Scientist: The target is an ASCH domain-containing protein, or possibly one domain of it: MLLNRPTLDGIAAGRITLVFRRWRRPSVRAGGTLLTSIGLLAIEDVEPVAEIGEDEAKAAGYGSQERLLAELAERQGQLYRVRLRLSGPDPRIALGATAELEKLDLAVLSRRLKRLDSTKPWTIETLSMIAANPGRRARDLAARLGRERLSFKQHVRKLKKLGLAESLATGYRLSPRGDALLRLMTSSQ

The starting binder is a nanobody: QVKLEESGGGSVQAGGSLRLSCAASGHTYGFPLMGWFRQVPGKEREGVARINRIYGDTWYADSVRDRFTISQDNAKNTVYLQMNSLKLEDTAIYYCTLKRLSLSLSAEEYYVWGQGTQVTVSS

Folding the sequences together gives this model.
């Protein structure tokens, strides 16, 4: 599910709490999360609906029901109402991180990270370990994570290919983009 | 796997102070956010304070800002909540939490909760 900048700004301000989409099959699920340039959004509900009320159109950031229906008229599929909120703290804290992330396709990055985490989540944990321990030897970081050294190095290599981590003479650091991503994800302080 | 051990709760007169402690054990490296929620019986849990264990940033609910201070000792995987100028409305069960972040799971599935510690403020 892609959200334009005005919608993201409205969500951050608390003005927008609903999104309407026509899908054959929903691309998000209730209880799921969506990584965006303003942080993690919590998907609270995804429901098929037959119609849209005026108050709901306003909660979706439209001046009227008519404007929202006109935008949806060019789409095919079942009409869904998505209820969502920013998962975390004041969005203003995350603004510095979004400048680096607007240069990335967050949808592509999120999909790649989700695929890497499909069997057992490791990406955020590894980014966090590197962020907290720049320049520490791979052997030491792997031991802390309970991973074999070569397996850990392979994980870091995958993060380097995504542009999120960098090798140093000894150990690693997050790239500027890797640091911005981790700050954005942890901005729910 | 991951366990939280809370301490420091108790009874205190209004205007007094308490310090809560929460020690995390187990594999905590995927849990960058640690903090406190509280619950008054019959009401929903509310966030009180959180700390980013990586970057050190803190957050406070408006109702406790300037009275409560969260801090951490990363060597011990422990966070502290210093609660000053306590009010009657601060009476609640306080829960320590760790929040894991992952793109694969829902945000609600990532909280580890302590057993809770009672804080009672009397006049």
């Amino acid at each position: 599910m892609l959200l334009n900048r005005p919608t993201l700004d409205g969500i951050a301000a608390g003005r927008i709490t609903l999104v309407f989409r026509r899908w054959r099959r929903p691309s998000v699920r209730a209880g799921g999360t969506l990584l965006t340039s303003i942080g993690l959004l919590a998907i609270e509900d995804v429901e098929p609906v037959a119609e849209i009320g005026e108050d709901e159109a306003k909660a979706a950031g439209y001046g009227s029901q008519e404007r929202l229906l006109a935008e949806l008229a060019e789409r095919q599929g079942q009409l869904y109402r998505v209820r969502l909120r920013l998962s975390g703290p004041d969005p203003r804290i995350a603004l510095g991180a979004t400048a680096e992330l607007e240069k990335l396709d967050l949808a592509v990055l999120s999909r790649r990270l989700k695929r890497l985490d499909s069997t057992k989540p490791w990406t955020i944990e590894t980014l966090s370990m590197i962020a907290a321990n720049p320049g520490r030897r791979a052997r030491d970081l792997a031991a802390r994570l309970g991973r074999e050294r070569l397996s850990f190095k392979q994980h870091v290599r995958k993060l380097k290919k995504l542009g999120l981590a960098e090798s140093l003479a000894t150990g690693y650091r997050l790239s500027p983009r890797g640091d911005a991503l981790l700050r954005l994800m942890t901005s729910s302080q | 796997q991951v366990k939280l051990e809370e301490s420091g709760g108790g009874s205190v007169q209004a205007g007094g102070s308490l310090r809560l402690s929460c020690a995390a054990s187990g594999h905590t490296y995927g849990f960058p956010l640690m903090g406190w929620f509280r619950q008054v019986p019959g009401k929903e849990r509310e966030g009180v304070a959180r700390i980013n264990r990586i970057y050190g940033d803190t957050w406070y609910a408006d109702s406790v800002r300037d009275r409560f201070t969260i801090s951490q000792d990363n060597a011990k995987n422990t966070v502290y909540l210093q609660m000053n100028s306590l009010k009657l409305e601060d009476t609640a069960i306080y829960y320590c939490t760790l929040k894991r972040l992952s793109l694969s799971l829902s945000a609600e599935e990532y909280y580890v909760w302590g057993q809770g510690t009672q804080v009672t403020v009397s006049s």

How does it sit?

Colleague: All the structures and outcomes here are model predictions, not experimental results. I number each chain sequentially, without an antibody scheme. The nanobody lies against a largely helical surface that includes the target's C-terminal end.

In CDR1, H27 hydrogen-bonds to target E125, Y29 rests against target M129, R144 and L145, and P32 and L33 meet target T186. In CDR2, R50 touches target Q189, N52 hydrogen-bonds to target T186, and I54 contacts target S128, A131 and L182. Binder Y55 hydrogen-bonds to target D179 and lies along L182 and R183. In CDR3, L101 covers target M185 and T186, L103 reaches target L113, K114 and M185, and E108 forms a salt bridge with target R85.

Scientist: The first trial is Y29R, in CDR1. What is its impact on binding strength?

Colleague: Predicted binding strength decreases sharply. The tyrosine sits against target M129, R144 and L145, whereas the arginine variant has no reliable placement. Plausibly, it suffers from losing a ring on a greasy patch and bringing positive charge near target R144. The starting design remains the running best.

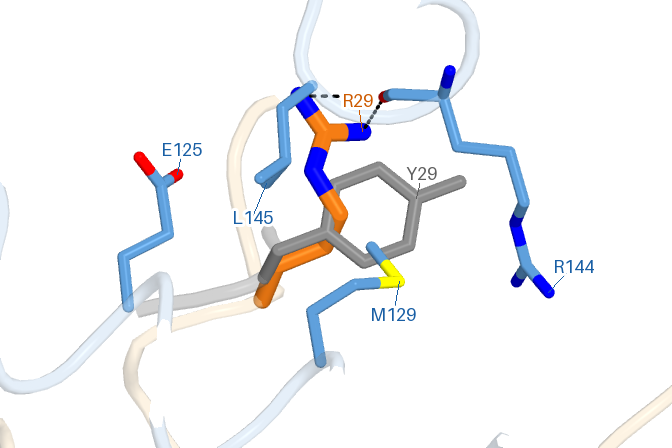
Y29R near target E125, M129, R144 and L145, with the old side chain gray, the new one orange and target residues blue. In every panel, a dashed line is a polar contact in that particular model; the text goes by what most predictions agree on, which may be fewer bonds.

Scientist: Is Y29F+Y55R+K99R, one substitution in each CDR, an upgrade or a downgrade?

Colleague: A large predicted downgrade, so it is dropped. The complex is too uncertain to read new contacts from. Binder Y29 keeps a ring, and K99 only grazes target S87 and S188 to begin with. Replacing binder Y55 removes the hydroxyl that bonds to target D179 and puts a positive charge near target R183. That could be costly, but the substitutions can't be separated here.

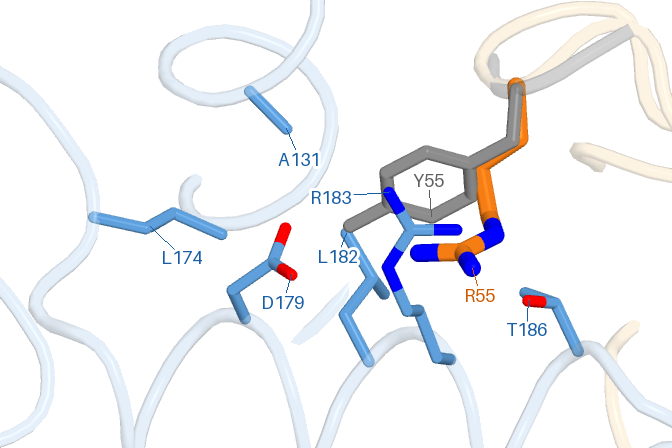
Y55R, laid onto the earlier design's pose, near target A131, L174, D179, L182, R183 and T186.

Scientist: Is L101I, in CDR3, a stronger or weaker binder than the running best?

Colleague: Stronger, by prediction, and it becomes the running best. The leucine contacts target M185 and T186, while the isoleucine meets target I124 in a shifted pose. Binder R50 and W59 now lean on target S188, and binder N52 gains a hydrogen bond to the backbone of target T186. Isoleucine is just as hydrophobic but branches nearer the backbone, which may let the whole binder settle differently.

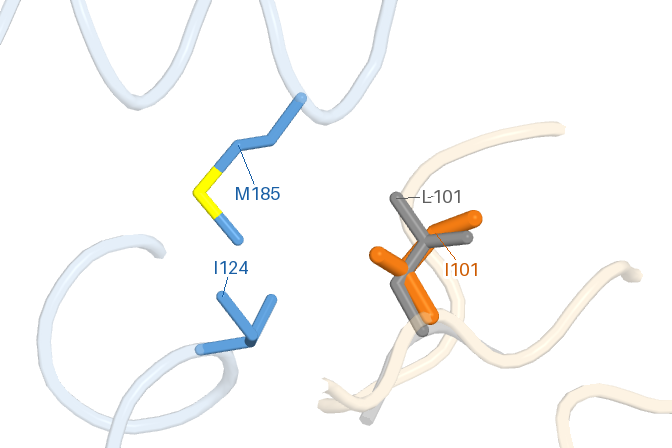
L101I near target I124 and M185, with the old binder laid onto the new pose.

Scientist: What does Y29K do to binding strength?

Colleague: It decreases in the prediction, and L101I stays the running best. The lysine keeps contact with target M129 but loses R144 and L145. The pose shifts: binder I101 gains target M185, but binder H27 leaves target L145 and binder L33 leaves target S188. A thin, positive side chain seems a poor stand-in for a broad ring here.

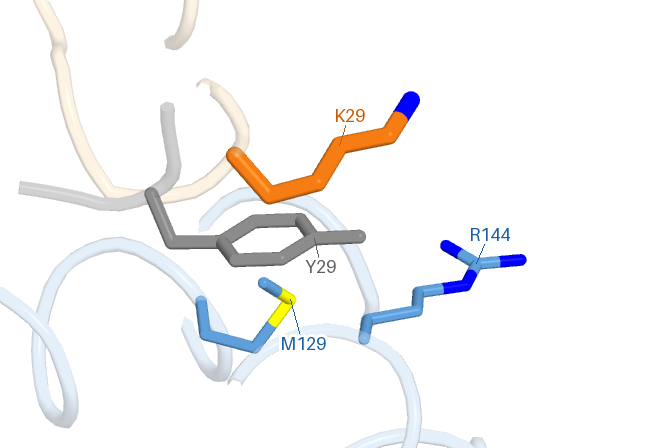
Y29K near target M129 and R144, with the old binder laid onto the new pose.

Scientist: And Y29F by itself, upgrade or downgrade?

Colleague: Neither; it is a predicted sideways move and isn't kept. Phenylalanine covers target M129, R144 and L145 just as tyrosine does, though some contacts elsewhere lapse, including those of binder R50 and W59 with target S188. I infer that the ring matters here and the hydroxyl adds little.

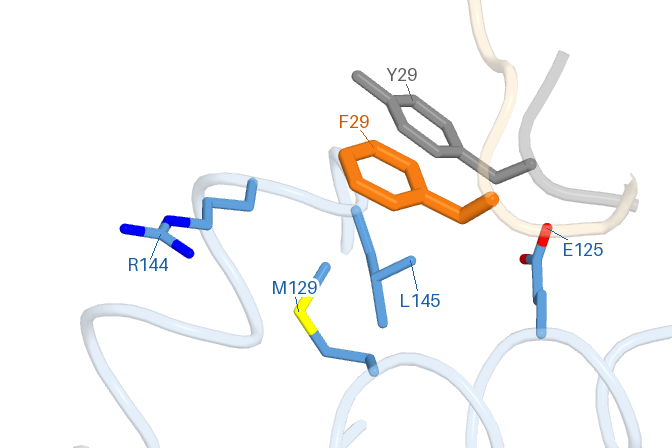
Y29F near target E125, M129, R144 and L145.

Scientist: Is H27T+L103Y+S106T, spanning CDR1 and CDR3, stronger or weaker than the running best?

Colleague: Predicted weaker, so it is set aside. Binder position 27 trades contact with target L145 for a hydrogen bond to target E125. Binder Y103 keeps the leucine's contacts and adds hydrogen bonds to target D117 and, through backbone, S110. Binder T106 loses the serine's bond to the backbone of target S118. As the pose shifts, binder Y29 also leaves target R144, and binder S104 loses its bond to the backbone of target D117. The new bonds may not repay those losses, but no single substitution can be blamed.

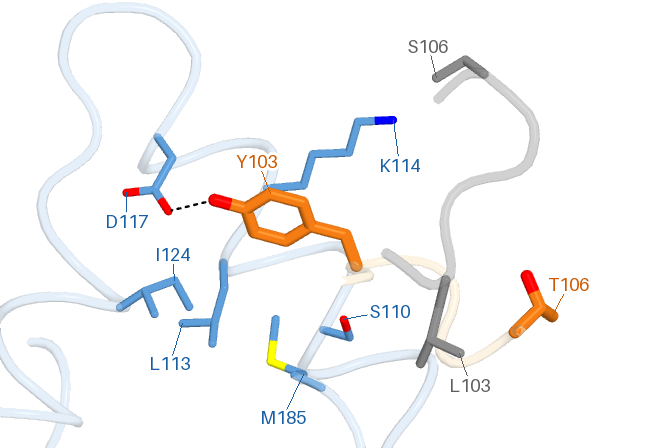
L103Y and S106T near target S110, L113, K114, D117, I124 and M185, with the old binder laid onto the new pose.

Scientist: How does R100K+I101L+Y110L, all in CDR3, affect binding strength?

Colleague: Modelled binding strength decreases, and the running best stands. Binder position 100 loses a faint touch on target P121, and position 110 has no lasting contact either way. The restored leucine reaches target I124, M185 and T186, yet the pose shifts, and binder N52 and S104 lose their bonds to the target backbone. Reversing L101I may contribute, though the other substitutions could also reshape the loop.

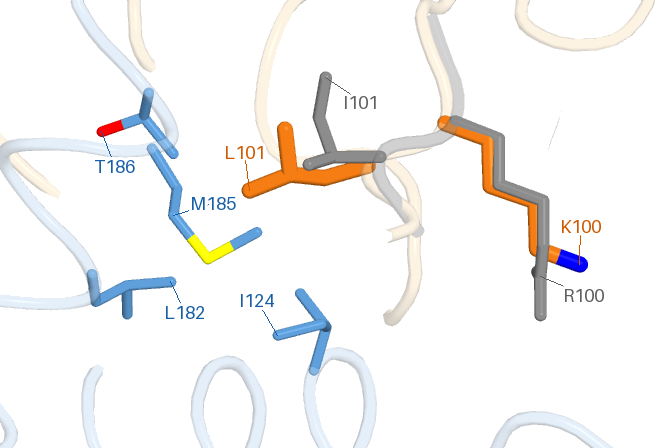
I101L and R100K near target I124, L182, M185 and T186, with the old binder laid onto the new pose.

Scientist: Is R50D, in CDR2, an upgrade or a downgrade?

Colleague: A predicted downgrade, and it isn't carried forward. The arginine lies against target S188 and hydrogen-bonds to its backbone. Aspartate still bonds to that serine but gives up the packing and the backbone bond. Binder L33 also loses target S188, and binder A107 loses target P121. The target's tail seems better served by a long hydrogen-bond donor than by a short acid.

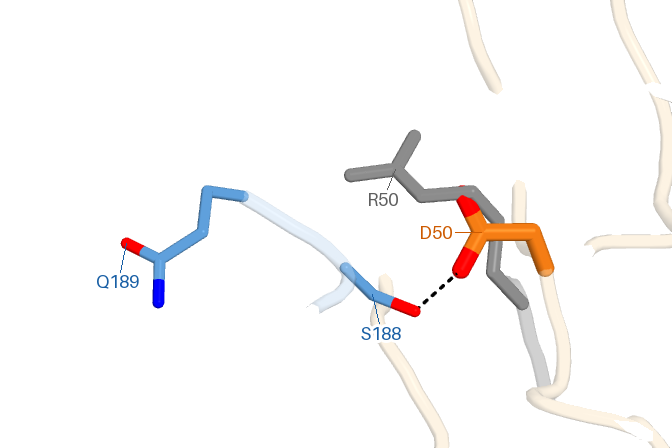
R50D near target S188 and Q189.

Scientist: How does I54T+I101V+S104G, across CDR2 and CDR3, compare with the running best?

Colleague: It is predicted to bind more strongly and takes over as the running best. Binder position 54 moves from target S128 to A131. Valine at 101 keeps target I124 and adds M185 and T186. Glycine at 104 gives up the serine's contact and backbone bond with target D117, and only brushes K114. Binder S102 gains target P121 as A107 loses it. Smaller side chains may let CDR3 seat better, but the credit belongs to the set.

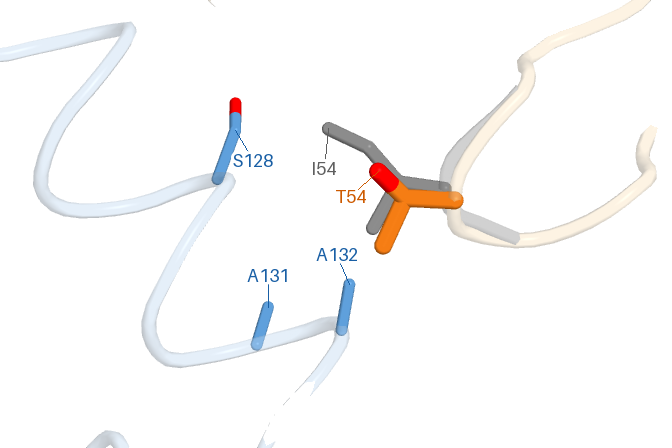
I54T near target S128, A131 and A132, with the old binder laid onto the new pose.

Scientist: What is the impact of K99Q, in CDR3?

Colleague: Predicted binding strength decreases, so the lysine stays. Neither side chain holds a steady contact with the target, and the only loss is between binder S102 and target P121. The contacts explain little, though the lysine might support the loop's shape.

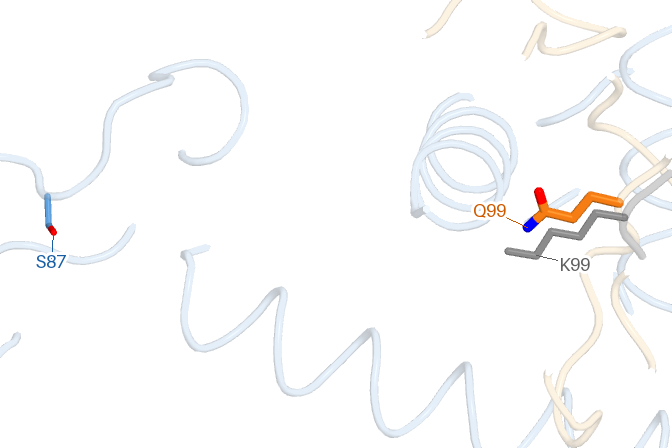
K99Q near target S87.

Scientist: Is K99R alone an upgrade or a downgrade?

Colleague: A downgrade in the prediction, also discarded. Arginine makes no lasting target contact either, so the interface offers no explanation. Since it keeps the positive charge, charge alone doesn't seem to account for the preference for lysine.

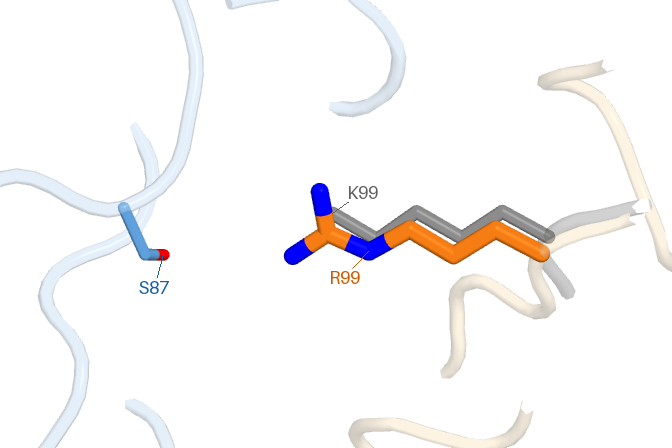
K99R near target S87.

Scientist: Is N52G, in CDR2, stronger or weaker than the running best?

Colleague: Predicted stronger, making it the new running best. The asparagine hydrogen-bonds to both the side chain and backbone of target T186, while glycine merely skims S188. Binder L103 gains target I124, and binder T54 and S102 lose target A131 and P121. Those contacts don't readily explain the gain. Perhaps glycine gives CDR2 room or flexibility to fit the target's tail.

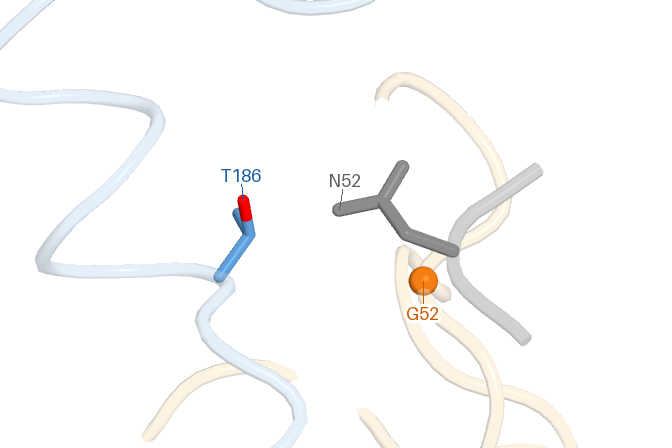
N52G near target T186.

Scientist: What happens to binding strength with Y55V+D57N+V101T, in CDR2 and CDR3?

Colleague: It falls steeply in the prediction, and the variant is dropped. With no trustworthy pose, I can only describe what is put at risk. Valine lacks the reach and hydroxyl that binder Y55 uses at target D179, L182 and R183. Asparagine removes the charge of binder D57, which hydrogen-bonds to target S188. Threonine adds polarity where binder V101 meets target M185 and T186. Any of these could contribute.

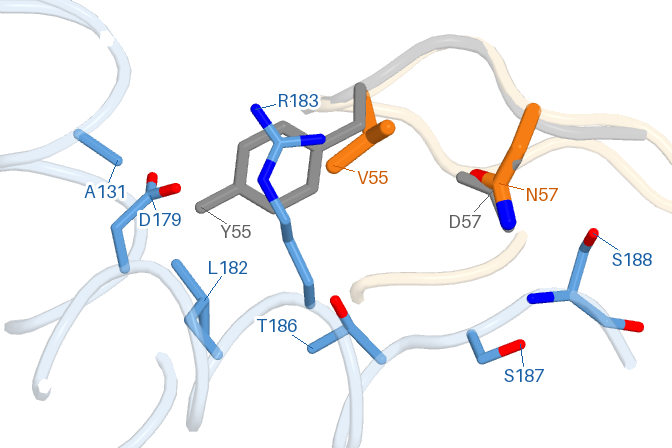
Y55V and D57N, laid onto the earlier design's pose, near target A131, D179, L182, R183, T186, S187 and S188.

Scientist: Is L33R+R50P+Y55L, in CDR1 and CDR2, an upgrade or a downgrade?

Colleague: A major predicted downgrade, with no dependable pose, so the running best holds. Arginine brings bulk and charge where binder L33 nestles against target S187 and S188. Proline can't supply the bonds from binder R50 to the backbone of target S188 and Q189. Leucine can't reproduce the bond from binder Y55 to target D179. Again, their shares are unknown.

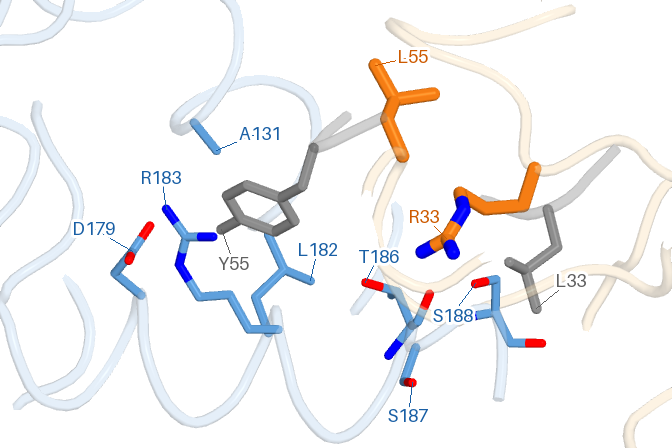
Y55L and L33R, laid onto the earlier design's pose, near target A131, D179, L182, R183, T186, S187 and S188.

Scientist: On the present background, is Y29K stronger or weaker than the running best?

Colleague: Much weaker, as modelled, and it isn't kept. The tyrosine still covers target M129, R144 and L145, but this time the lysine variant can't be placed with confidence. That fits a preference for an aromatic ring and suggests the penalty depends on the rest of the binder.

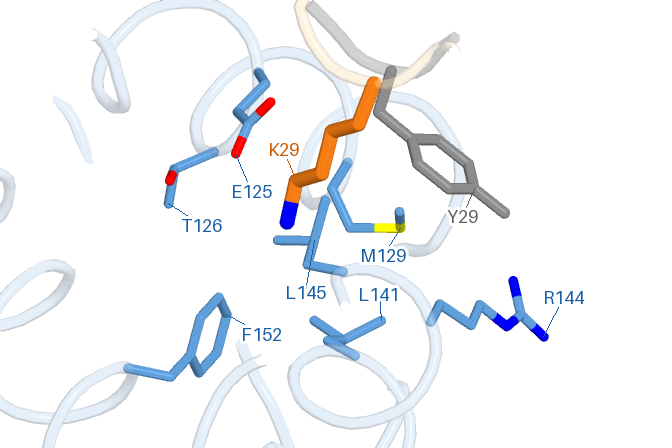
Y29K, laid onto the earlier design's pose, near target E125, T126, M129, L141, R144, L145 and F152.

Scientist: What is the impact of G30N, in CDR1?

Colleague: Predicted binding strength is essentially unaffected, so the glycine stays. Both residues only graze target E125, which suggests room for a side chain but little to gain from this one.

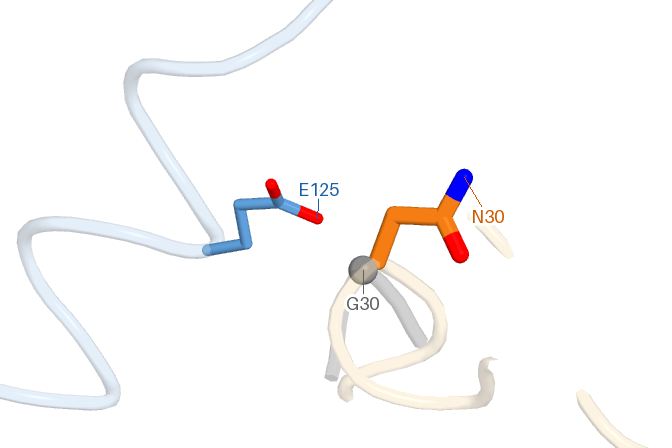
G30N near target E125.

Scientist: Which design is best overall?

Colleague: The one carrying N52G+I54T+L101V+S104G relative to the start. It is predicted to bind far better than the starting design, and its interface is modelled with confidence.

Its sequence is: QVKLEESGGGSVQAGGSLRLSCAASGHTYGFPLMGWFRQVPGKEREGVARIGRTYGDTWYADSVRDRFTISQDNAKNTVYLQMNSLKLEDTAIYYCTLKRVSLGLSAEEYYVWGQGTQVTVSS

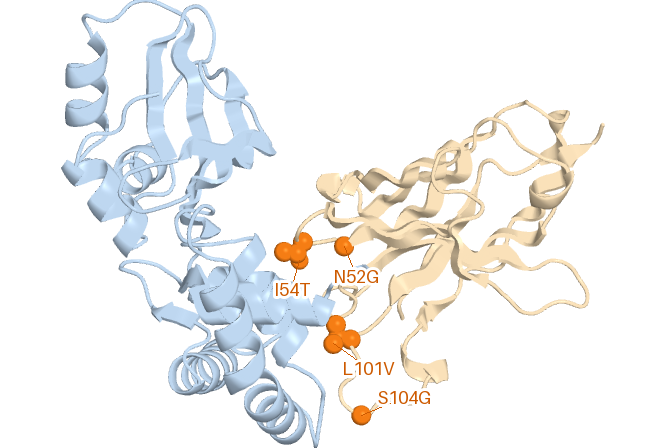
The whole final complex, with the target pale blue, the binder pale orange and side chains that differ from the start as orange spheres.

Scientist: So what does this target want from a binder?

Colleague: The predictions favor an aromatic ring at binder position 29, over target M129, R144 and L145, with binder H27 bonding to target E125 nearby. They favor compact hydrophobic side chains in CDR3, with V101 against target M185 and T186, and L103 against target I124 and M185. Binder Y55 looks worth keeping for target D179, L182 and R183, though it is only ever replaced alongside other substitutions.

The target's tail is held by hydrogen bonds from binder R50, D57 and the backbone of T58, with L33 and W59 lying against it. Glycine is favored over asparagine at binder position 52, while T54 and G104 are supported only together with V101.

The predictions argue against lysine or arginine at binder position 29, aspartate at 50, and glutamine or arginine in place of K99, even though it has no steady target contact. They also caution against choosing a substitution just for its hydrogen bonds, since overall fit appears to matter more.